Engineer: The target is an AraC family transcriptional regulator from Actinomycetes, possibly just one domain of it: MDFDLSPPIGVGPLRIGMTRQSANAALDSFRDLSAVSESDRPGQRIFRPSGLMISIHCMRDMLEAIELGRPSAQTDRVIFRGLDVFAIPARELVQRMGEYTSIEADPDDPASLVVSDLLLSFWRPFTADDEPEEEQGYYFSSVLLARPGYYDTPAQAAERLQQSS

The starting binder is this nanobody: QVQLQESGGGLVQPGGSLRLSCAASGFTLSEAYNYWVRQAPEKGLEWVSTIYAGDGKTYYKDSVKGRFTVSRDNAKNTLYLQMNSLKPEDAAQYYCATYILGLPFKTYRGQGTQVTVSS

Predicted starting complex, target first:
């Protein structure tokens, strides 16, 4: 199954701004779920046999971010504008996204990238762009799709509110 | 408040064993990606091992595979690194790190614990 990242909207039936209850129902609507994860943080699902993980994050009962974890198998793919974000080398994905927007490294973790104009962020535990055998550093491990304003500083959030008045 | 506190470092002979612990508070370890990094003097951070959120799938740097085991105890909210067959090249400051899903402050790291390997 292909999971299309469509910022700022969402991922398939998962829509930014929906209630936690609706978001959990949307998670359960995906085919090929072999088990529903009822962890201490509701809203996490593992798709079998691929091992793809989806986690939803809500603030005040509104879905504000959707995070997907790299699968072990390619039977489930996470697609952004035709690119499989977990199967393409991280350096190549960064280069191709850079054709459309600015890309920022997280100042506290350079292996983490924020693409604020696209409301996406990517993470891996370390960088190993020249070592394909070091998959944990050669590919991204996680992608997050966020609501508008998710990455705002307090000053940027205040400015945004003034502009909407 | 996210906090990570490493312990269990020390001096060990080559071939010896140590078990590092990382007590976590302010979040649930099983809902985060948890990993160990290390830093030897005058060197950069080196990734050692990762345990994934949810299903707990584990990954290791090739040089420690078969010697080191990462695990977590969800009841104690504690991450472990069992280090066996220690070598002089394993001597470093070891840091427990976490990538917390969906937070604006995504990555956290403790103050570390020192592992010294000498005969």
């Amino acid at each position: 199954m292909d999971f299309d990242l469509s910022p700022p909207i969402g991922v398939g039936p998962l829509r930014i701004g929906m209630t936690r209850q609706s978001a959990n129902a949307a998670l359960d609507s995906f085919r090929d779920l072999s088990a529903v994860s009822e962890s201490d943080r509701p809203g996490q699902r593992i798709f079998r046999p691929s091992g793809l993980m989806i986690s939803i994050h809500c603030m005040r009962d509104m879905l504000e971010a959707i995070e997907l974890g790299r699968p072990s198998a390619q039977t489930d793919r996470v697609i952004f504008r035709g690119l499989d974000v977990f199967a393409i080398p991280a350096r190549e994905l960064v280069q191709r996204m850079g054709e459309y927007t600015s890309i920022e490294a997280d100042p506290d973790d350079p292996a983490s990238l924020v693409v604020s104009d696209l409301l996406l962020s990517f993470w891996r535990p370390f960088t190993a762009d020249d070592e394909p055998e070091e998959e944990q550093g050669y590919y991204f491990s996680s992608v997050l799709l966020a609501r508008p304003g998710y990455y705002d500083t307090p000053a940027q959030a205040a400015e945004r509110l003034q502009q909407s008045s | 408040q996210v906090q990570l506190q490493e312990s269990g470092g020390g001096l060990v002979q080559p071939g010896g064993s140590l078990r590092l612990s990382c007590a976590a508070s302010g979040f649930t370890l099983s809902e985060a990606y948890n990993y160990w990094v290390r830093q030897a003097p005058e060197k950069g951070l080196e990734w050692v091992s990762t345990i994934y959120a949810g299903d707990g799938k584990t990954y290791y740097k090739d040089s420690v595979k078969g010697r080191f085991t990462v695990s977590r105890d969800n009841a104690k909210n504690t991450l472990y690194l069992q280090m066996n067959s220690l070598k002089p090249e394993d001597a470093a400051q070891y840091y427990c790190a976490t990538y917390i899903l969906g937070l604006p402050f995504k990555t956290y790291r403790g103050q570390g614990t020192q592992v010294t390997v000498s005969s």

What does the site look like?

Analyst: It is mostly strands and loops, with hydrophobic target residues such as Met53, Trp123 and Pro125 among polar ones such as Arg41, Glu67 and Gln136. All three of the nanobody's binding loops, CDR1, CDR2 and CDR3, reach it, as does its framework residue Trp47. Numbering runs sequentially along each chain, without an antibody scheme. Every structure and effect on binding here is a computational prediction, not a measurement.

Engineer: What does Tyr99Arg in CDR3 do?

Analyst: The modelled interaction gets much stronger. The binder's tyrosine hydrogen bonds to target Glu67 and rests against it and Trp123. Arginine keeps the Trp123 contact, forms a salt bridge with Glu67 and hydrogen bonds to target Ser142. Binder Tyr33 and Pro104 also gain packing on target Ser142 and Tyr151, respectively. A long, positive side chain probably suits this spot between an acid and an aromatic ring. This candidate becomes the template, the design that further mutations are made on and compared with.

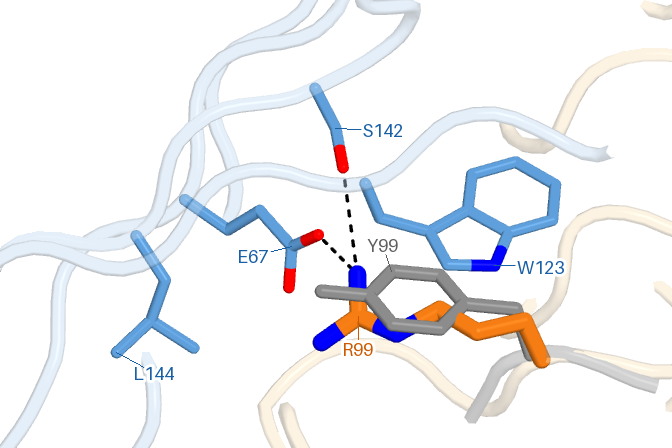
Tyr99Arg, with the old side chain in gray, the new one in orange, and target Glu67, Trp123 and Ser142 in blue. Throughout, dashed lines are the polar contacts of just the one model drawn; a bond that most other predictions lack is treated as absent in the text.

Engineer: How about Tyr33Val in CDR1?

Analyst: It scores far below the template. Tyrosine lies against target Trp123 and Ser142, whereas valine reaches only Trp123, and binder Asp55 loses its contact with target Ile46. The short, branched side chain seems unable to fill the ring's space.

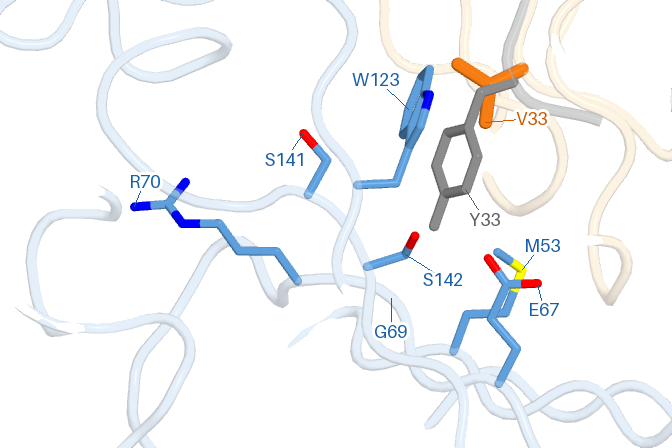
Tyr33Val beside target Met53, Trp123 and Ser142.

Engineer: And Tyr33Asp?

Analyst: That is predicted to be very damaging. The candidate cannot be placed reliably on the target, so there are no new contacts to interpret. Plausibly, a small charged group is a poor substitute for a ring lying against target Trp123.

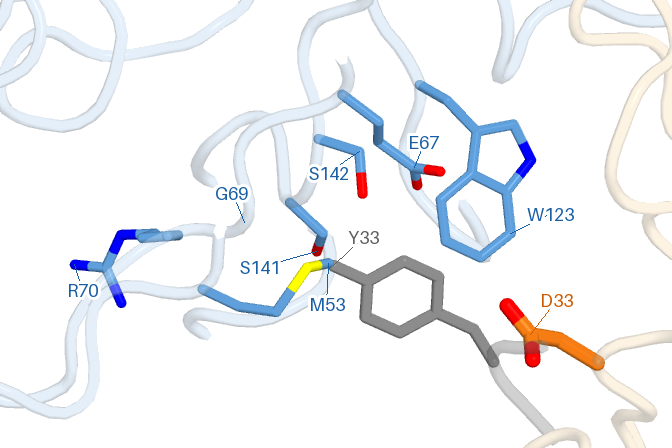
Tyr33Asp with target Glu67, Trp123 and Ser142.

Engineer: What happens with Ser30Gly, also in CDR1?

Analyst: It is predicted to be harmless, with no real gain. Serine only grazes target Arg41 and Gln44, and glycine does the same, so this side chain appears to contribute little. The template keeps its serine.

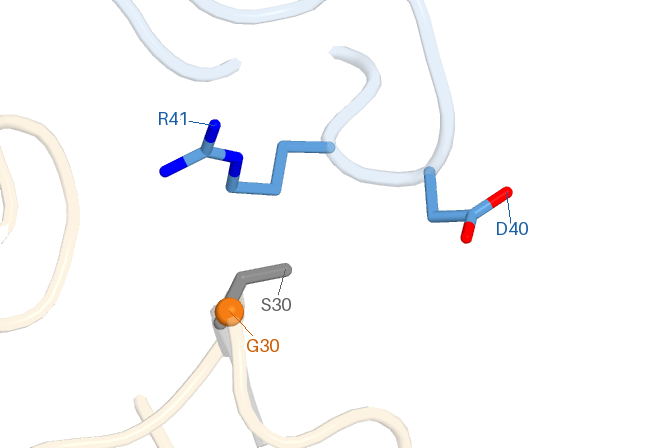
Ser30Gly near target Asp40 and Arg41.

Engineer: What about Tyr35Val in the same loop?

Analyst: The candidate underperforms badly in silico. Tyrosine covers target Trp123 and Pro125, while valine retains only Pro125, and binder Tyr33 comes off target Ser142. Binder Ala53 gains a contact with target Met53, and binder Thr107 hydrogen bonds to target Asp109 and Trp123, but these apparently cannot replace the aromatic packing.

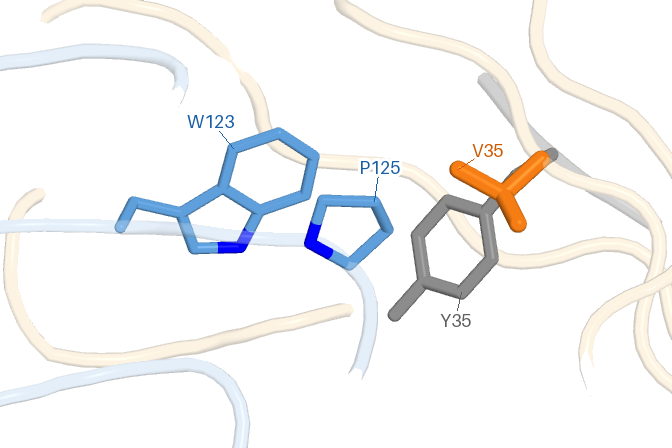
Tyr35Val alongside target Trp123 and Pro125.

Engineer: In CDR2, how does Tyr52Trp fare?

Analyst: The modelled interaction gets weaker. Tyrosine sits against target Gln136 and hydrogen bonds to it and Ser141. Tryptophan instead leans on target Gly69 and Arg70, while binder Phe105 picks up target Asp106. The lost hydrogen bonds probably outweigh the new packing.

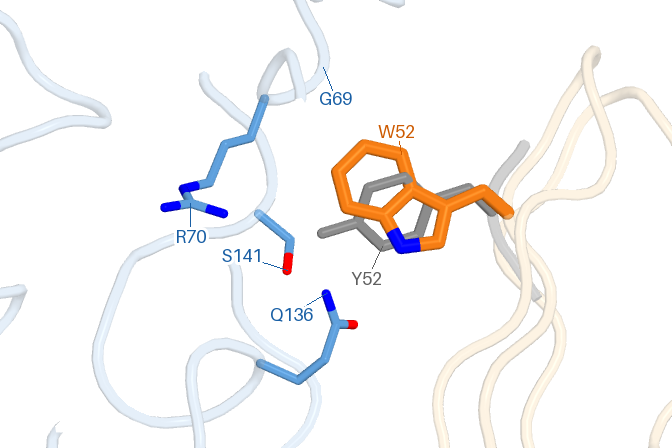
Tyr52Trp among target Gly69, Arg70, Gln136 and Ser141.

Engineer: What is the effect of Glu31Leu in CDR1?

Analyst: It is predicted to be very harmful. Glutamate both packs against target Arg41 and forms a salt bridge with it. Leucine preserves the packing and adds a backbone hydrogen bond to target Gln44, which suggests that the missing charge pair is the cost.

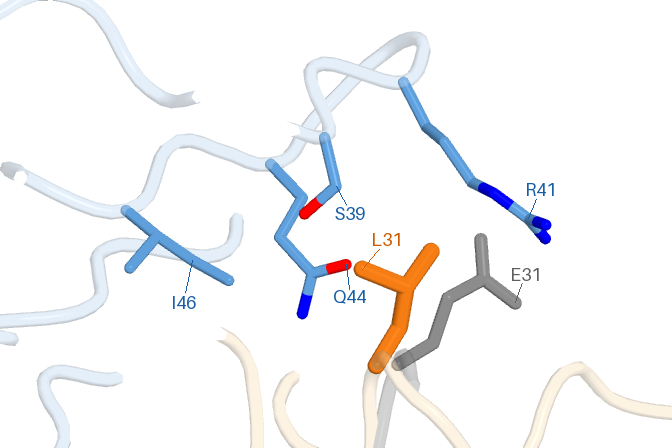
Glu31Leu, with the old binder laid onto the new pose, near target Arg41, Gln44 and Ile46.

Engineer: And Pro104Tyr in CDR3?

Analyst: This scores far below the template. Proline nestles against target Ser121, Tyr150 and Tyr151, but tyrosine merely brushes His57, Met59, Glu64 and Tyr150. Binder Gly102 loses its backbone hydrogen bond to target Tyr150, and binder Phe105 and Tyr33 lose packing, though Ala53 gains some. Proline's rigid ring may hold the loop in a shape its neighbours depend on.

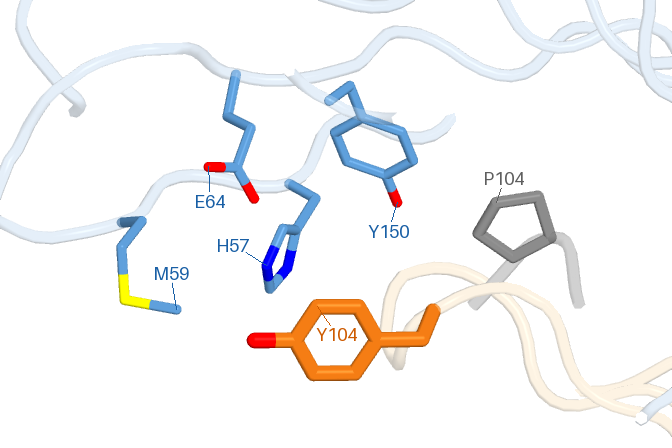
Pro104Tyr, with the old binder overlaid on the new pose, beside target His57, Met59, Glu64 and Tyr150.

Engineer: Back in CDR1, what does Tyr33Leu give?

Analyst: A much weaker modelled interaction. No dependable pose emerges, so contacts cannot explain the result. Taken with valine and aspartate, it suggests that hydrophobicity alone is insufficient, and that tyrosine's size and flat shape matter against target Trp123 and Ser142.

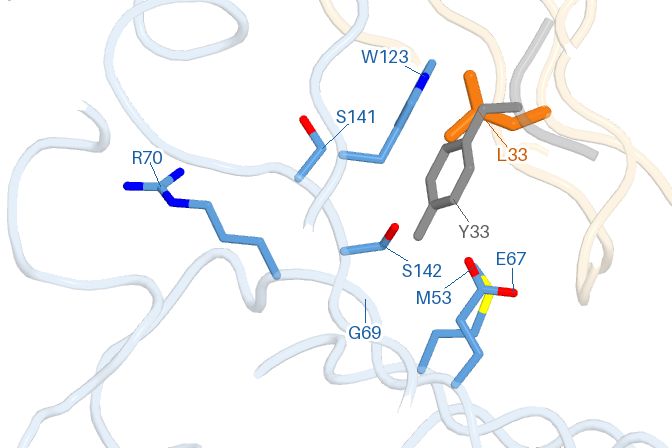
Tyr33Leu with target Trp123, Ser141 and Ser142.

Engineer: How does Leu101Met in CDR3 compare?

Analyst: It underperforms the template by a wide margin in silico. Methionine keeps leucine's packing on target Met53 and Glu67, adds Ser55 and makes a backbone hydrogen bond to target Arg41. Binder Ala53 also meets target Met53. These contacts do not explain the drop, though leucine's compact, branched shape may simply fit better.

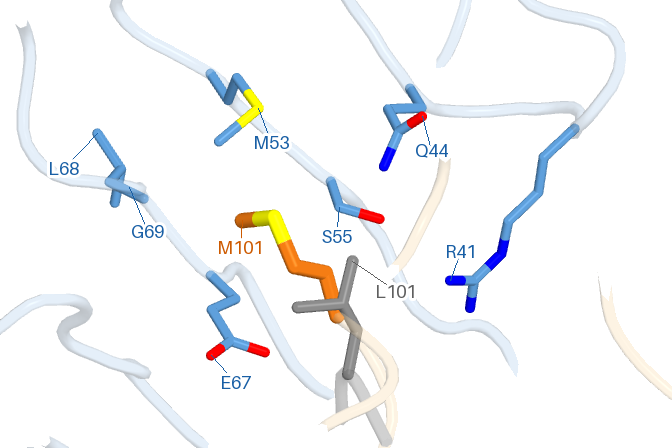
Leu101Met among target Arg41, Met53, Ser55 and Glu67.

Engineer: What about Tyr52Ile in CDR2?

Analyst: It scores below the template. Isoleucine makes no lasting contact with the target, giving up the hydrogen bonds to Gln136 and Ser141. Binder Phe105 gains target Asp106, while binder Tyr33 loses target Ser142. Isoleucine presumably lacks both the reach and the polar tip for this spot.

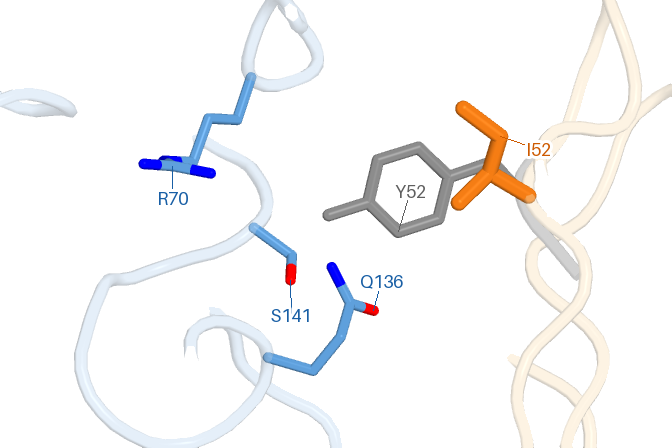
Tyr52Ile near target Arg70, Gln136 and Ser141.

Engineer: And Tyr52Asn?

Analyst: That is predicted to be harmful. Asparagine only skims target Gln136. Binder Thr50 now packs against that glutamine and hydrogen bonds to it, and binder Phe105 meets target Asp106, without making up the difference. Although polar, asparagine looks too short to bridge target Gln136 and Ser141 as tyrosine does.

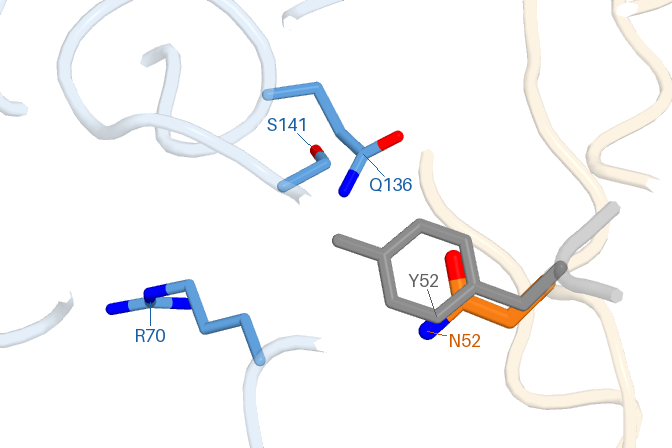
Tyr52Asn beside target Arg70, Gln136 and Ser141.

Engineer: In CDR3, what comes of Leu101His?

Analyst: The modelled interaction gets far weaker. Histidine stays against target Glu67 but trades leucine's contact with Met53 for packing and a hydrogen bond with target His57. Next door, binder Gly102 loses its backbone hydrogen bond to target Glu67. A polar ring seems to suit this spot poorly, and since methionine also scores far lower, shape probably matters along with hydrophobicity.

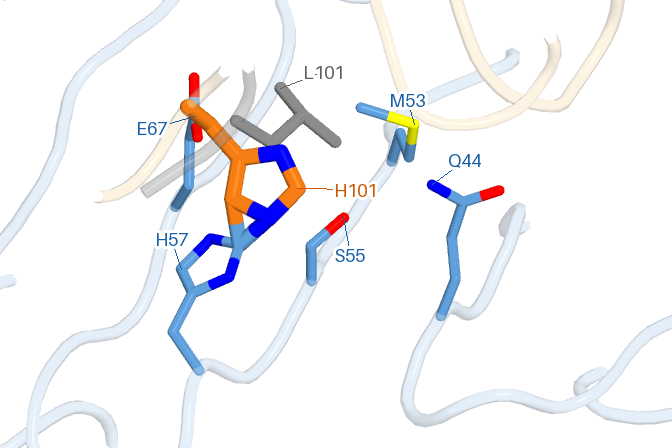
Leu101His among target Met53, Ser55, His57 and Glu67.

Engineer: What does Lys57Arg in CDR2 do?

Analyst: It outperforms the template in silico. Lysine makes only glancing contact with target Ser72. Arginine hydrogen bonds to the target backbone at Gly51 and Arg70 and lies along Pro71 and Ser72. Since the charge is unchanged, the gain likely comes from its broad guanidinium group, which can donate hydrogen bonds across a wider span. This candidate, carrying Arg99 and Arg57, is the new template.

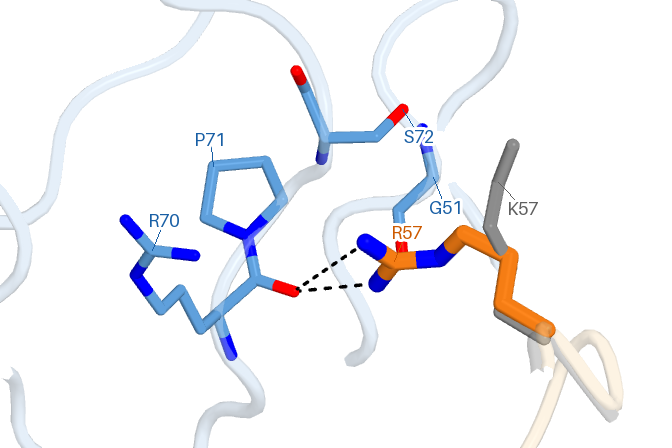
Lys57Arg with target Gly51, Arg70, Pro71 and Ser72.

Engineer: And Arg57Tyr at that same position?

Analyst: It is predicted to be very damaging. Tyrosine keeps only the contact with target Ser72, giving up Pro71 and both hydrogen bonds to the target backbone. Binder Tyr52 also loses its packing on target Gln136 and its hydrogen bond to Ser141. A stiff ring with one hydroxyl apparently cannot stand in for arginine's several donors.

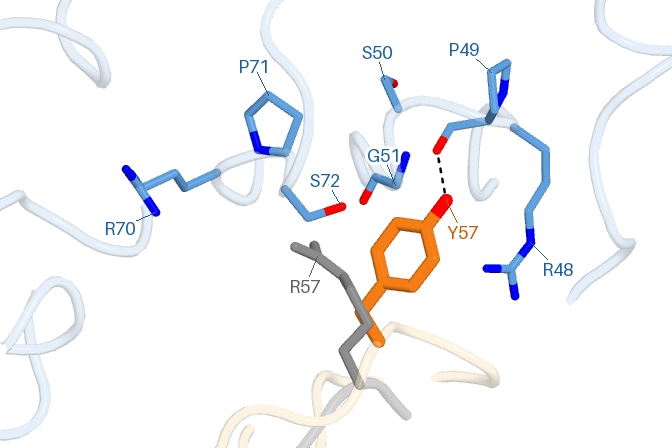
Arg57Tyr beside target Gly51, Arg70, Pro71 and Ser72.

Engineer: How does Ser30Ala in CDR1 fare?

Analyst: It scores about level with the template. Serine hydrogen bonds to target Arg41 in this template, and alanine rests against that residue instead. Binder Arg57 also loses its bond to the backbone of target Gly51, at no evident cost. As with glycine, the position seems tolerant of small side chains. Serine stays.

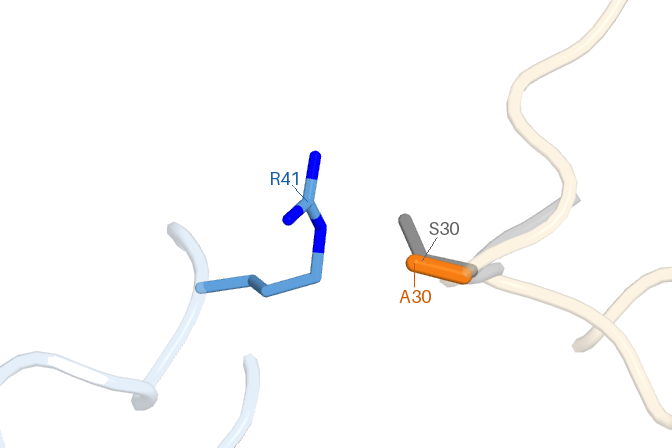
Ser30Ala next to target Arg41.

Engineer: What about Tyr52Ala in CDR2?

Analyst: The candidate underperforms heavily in silico. Alanine has no persistent contact with the target, so the packing on Gln136 and the hydrogen bonds to it and Ser141 are gone. Every substitution tried here forfeits those bonds, and alanine may fare worst because it also leaves the largest gap.

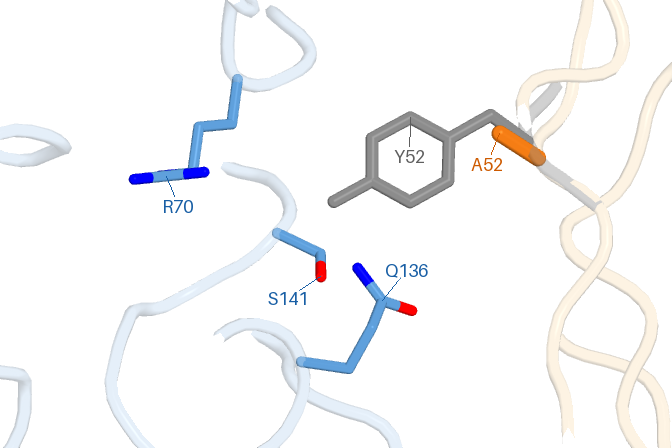
Tyr52Ala near target Arg70, Gln136 and Ser141.

Engineer: Which design comes out best overall?

Analyst: The one carrying Tyr99Arg and Lys57Arg. It scores far above the starting nanobody, and its interface is predicted with confidence. Its sequence is: QVQLQESGGGLVQPGGSLRLSCAASGFTLSEAYNYWVRQAPEKGLEWVSTIYAGDGRTYYKDSVKGRFTVSRDNAKNTLYLQMNSLKPEDAAQYYCATRILGLPFKTYRGQGTQVTVSS

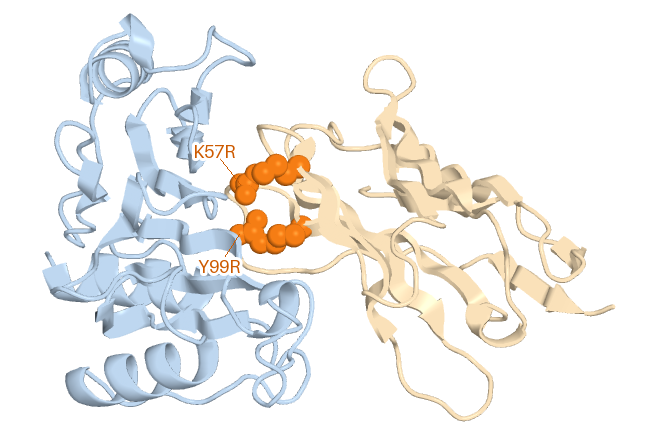
The final complex, with the target in pale blue, the binder in pale orange, and the Tyr99Arg and Lys57Arg side chains as orange spheres.

Engineer: So what does this target want from a binder?

Analyst: The predictions favor arginine at two binder positions: 99, where it pairs with target Glu67 and lies on Trp123, and 57, where it donates hydrogen bonds to the target backbone at Gly51 and Arg70. They favor tyrosines at binder positions 33 and 35 to cover target Trp123, and another at 52 to bridge target Gln136 and Ser141. In CDR3, they prefer binder Leu101 against target Met53 and binder Pro104 against target Tyr150. Binder Glu31 is preferred to leucine, although its salt bridge with target Arg41 is not among the final design's contacts.

They disfavor shrinking any of those three tyrosines, putting tryptophan at 52 or tyrosine at 57 or 104, and exchanging Leu101 for methionine or histidine, even where new contacts appear. Of the binder positions tested, only 30 looks indifferent, accepting serine, glycine or alanine about equally.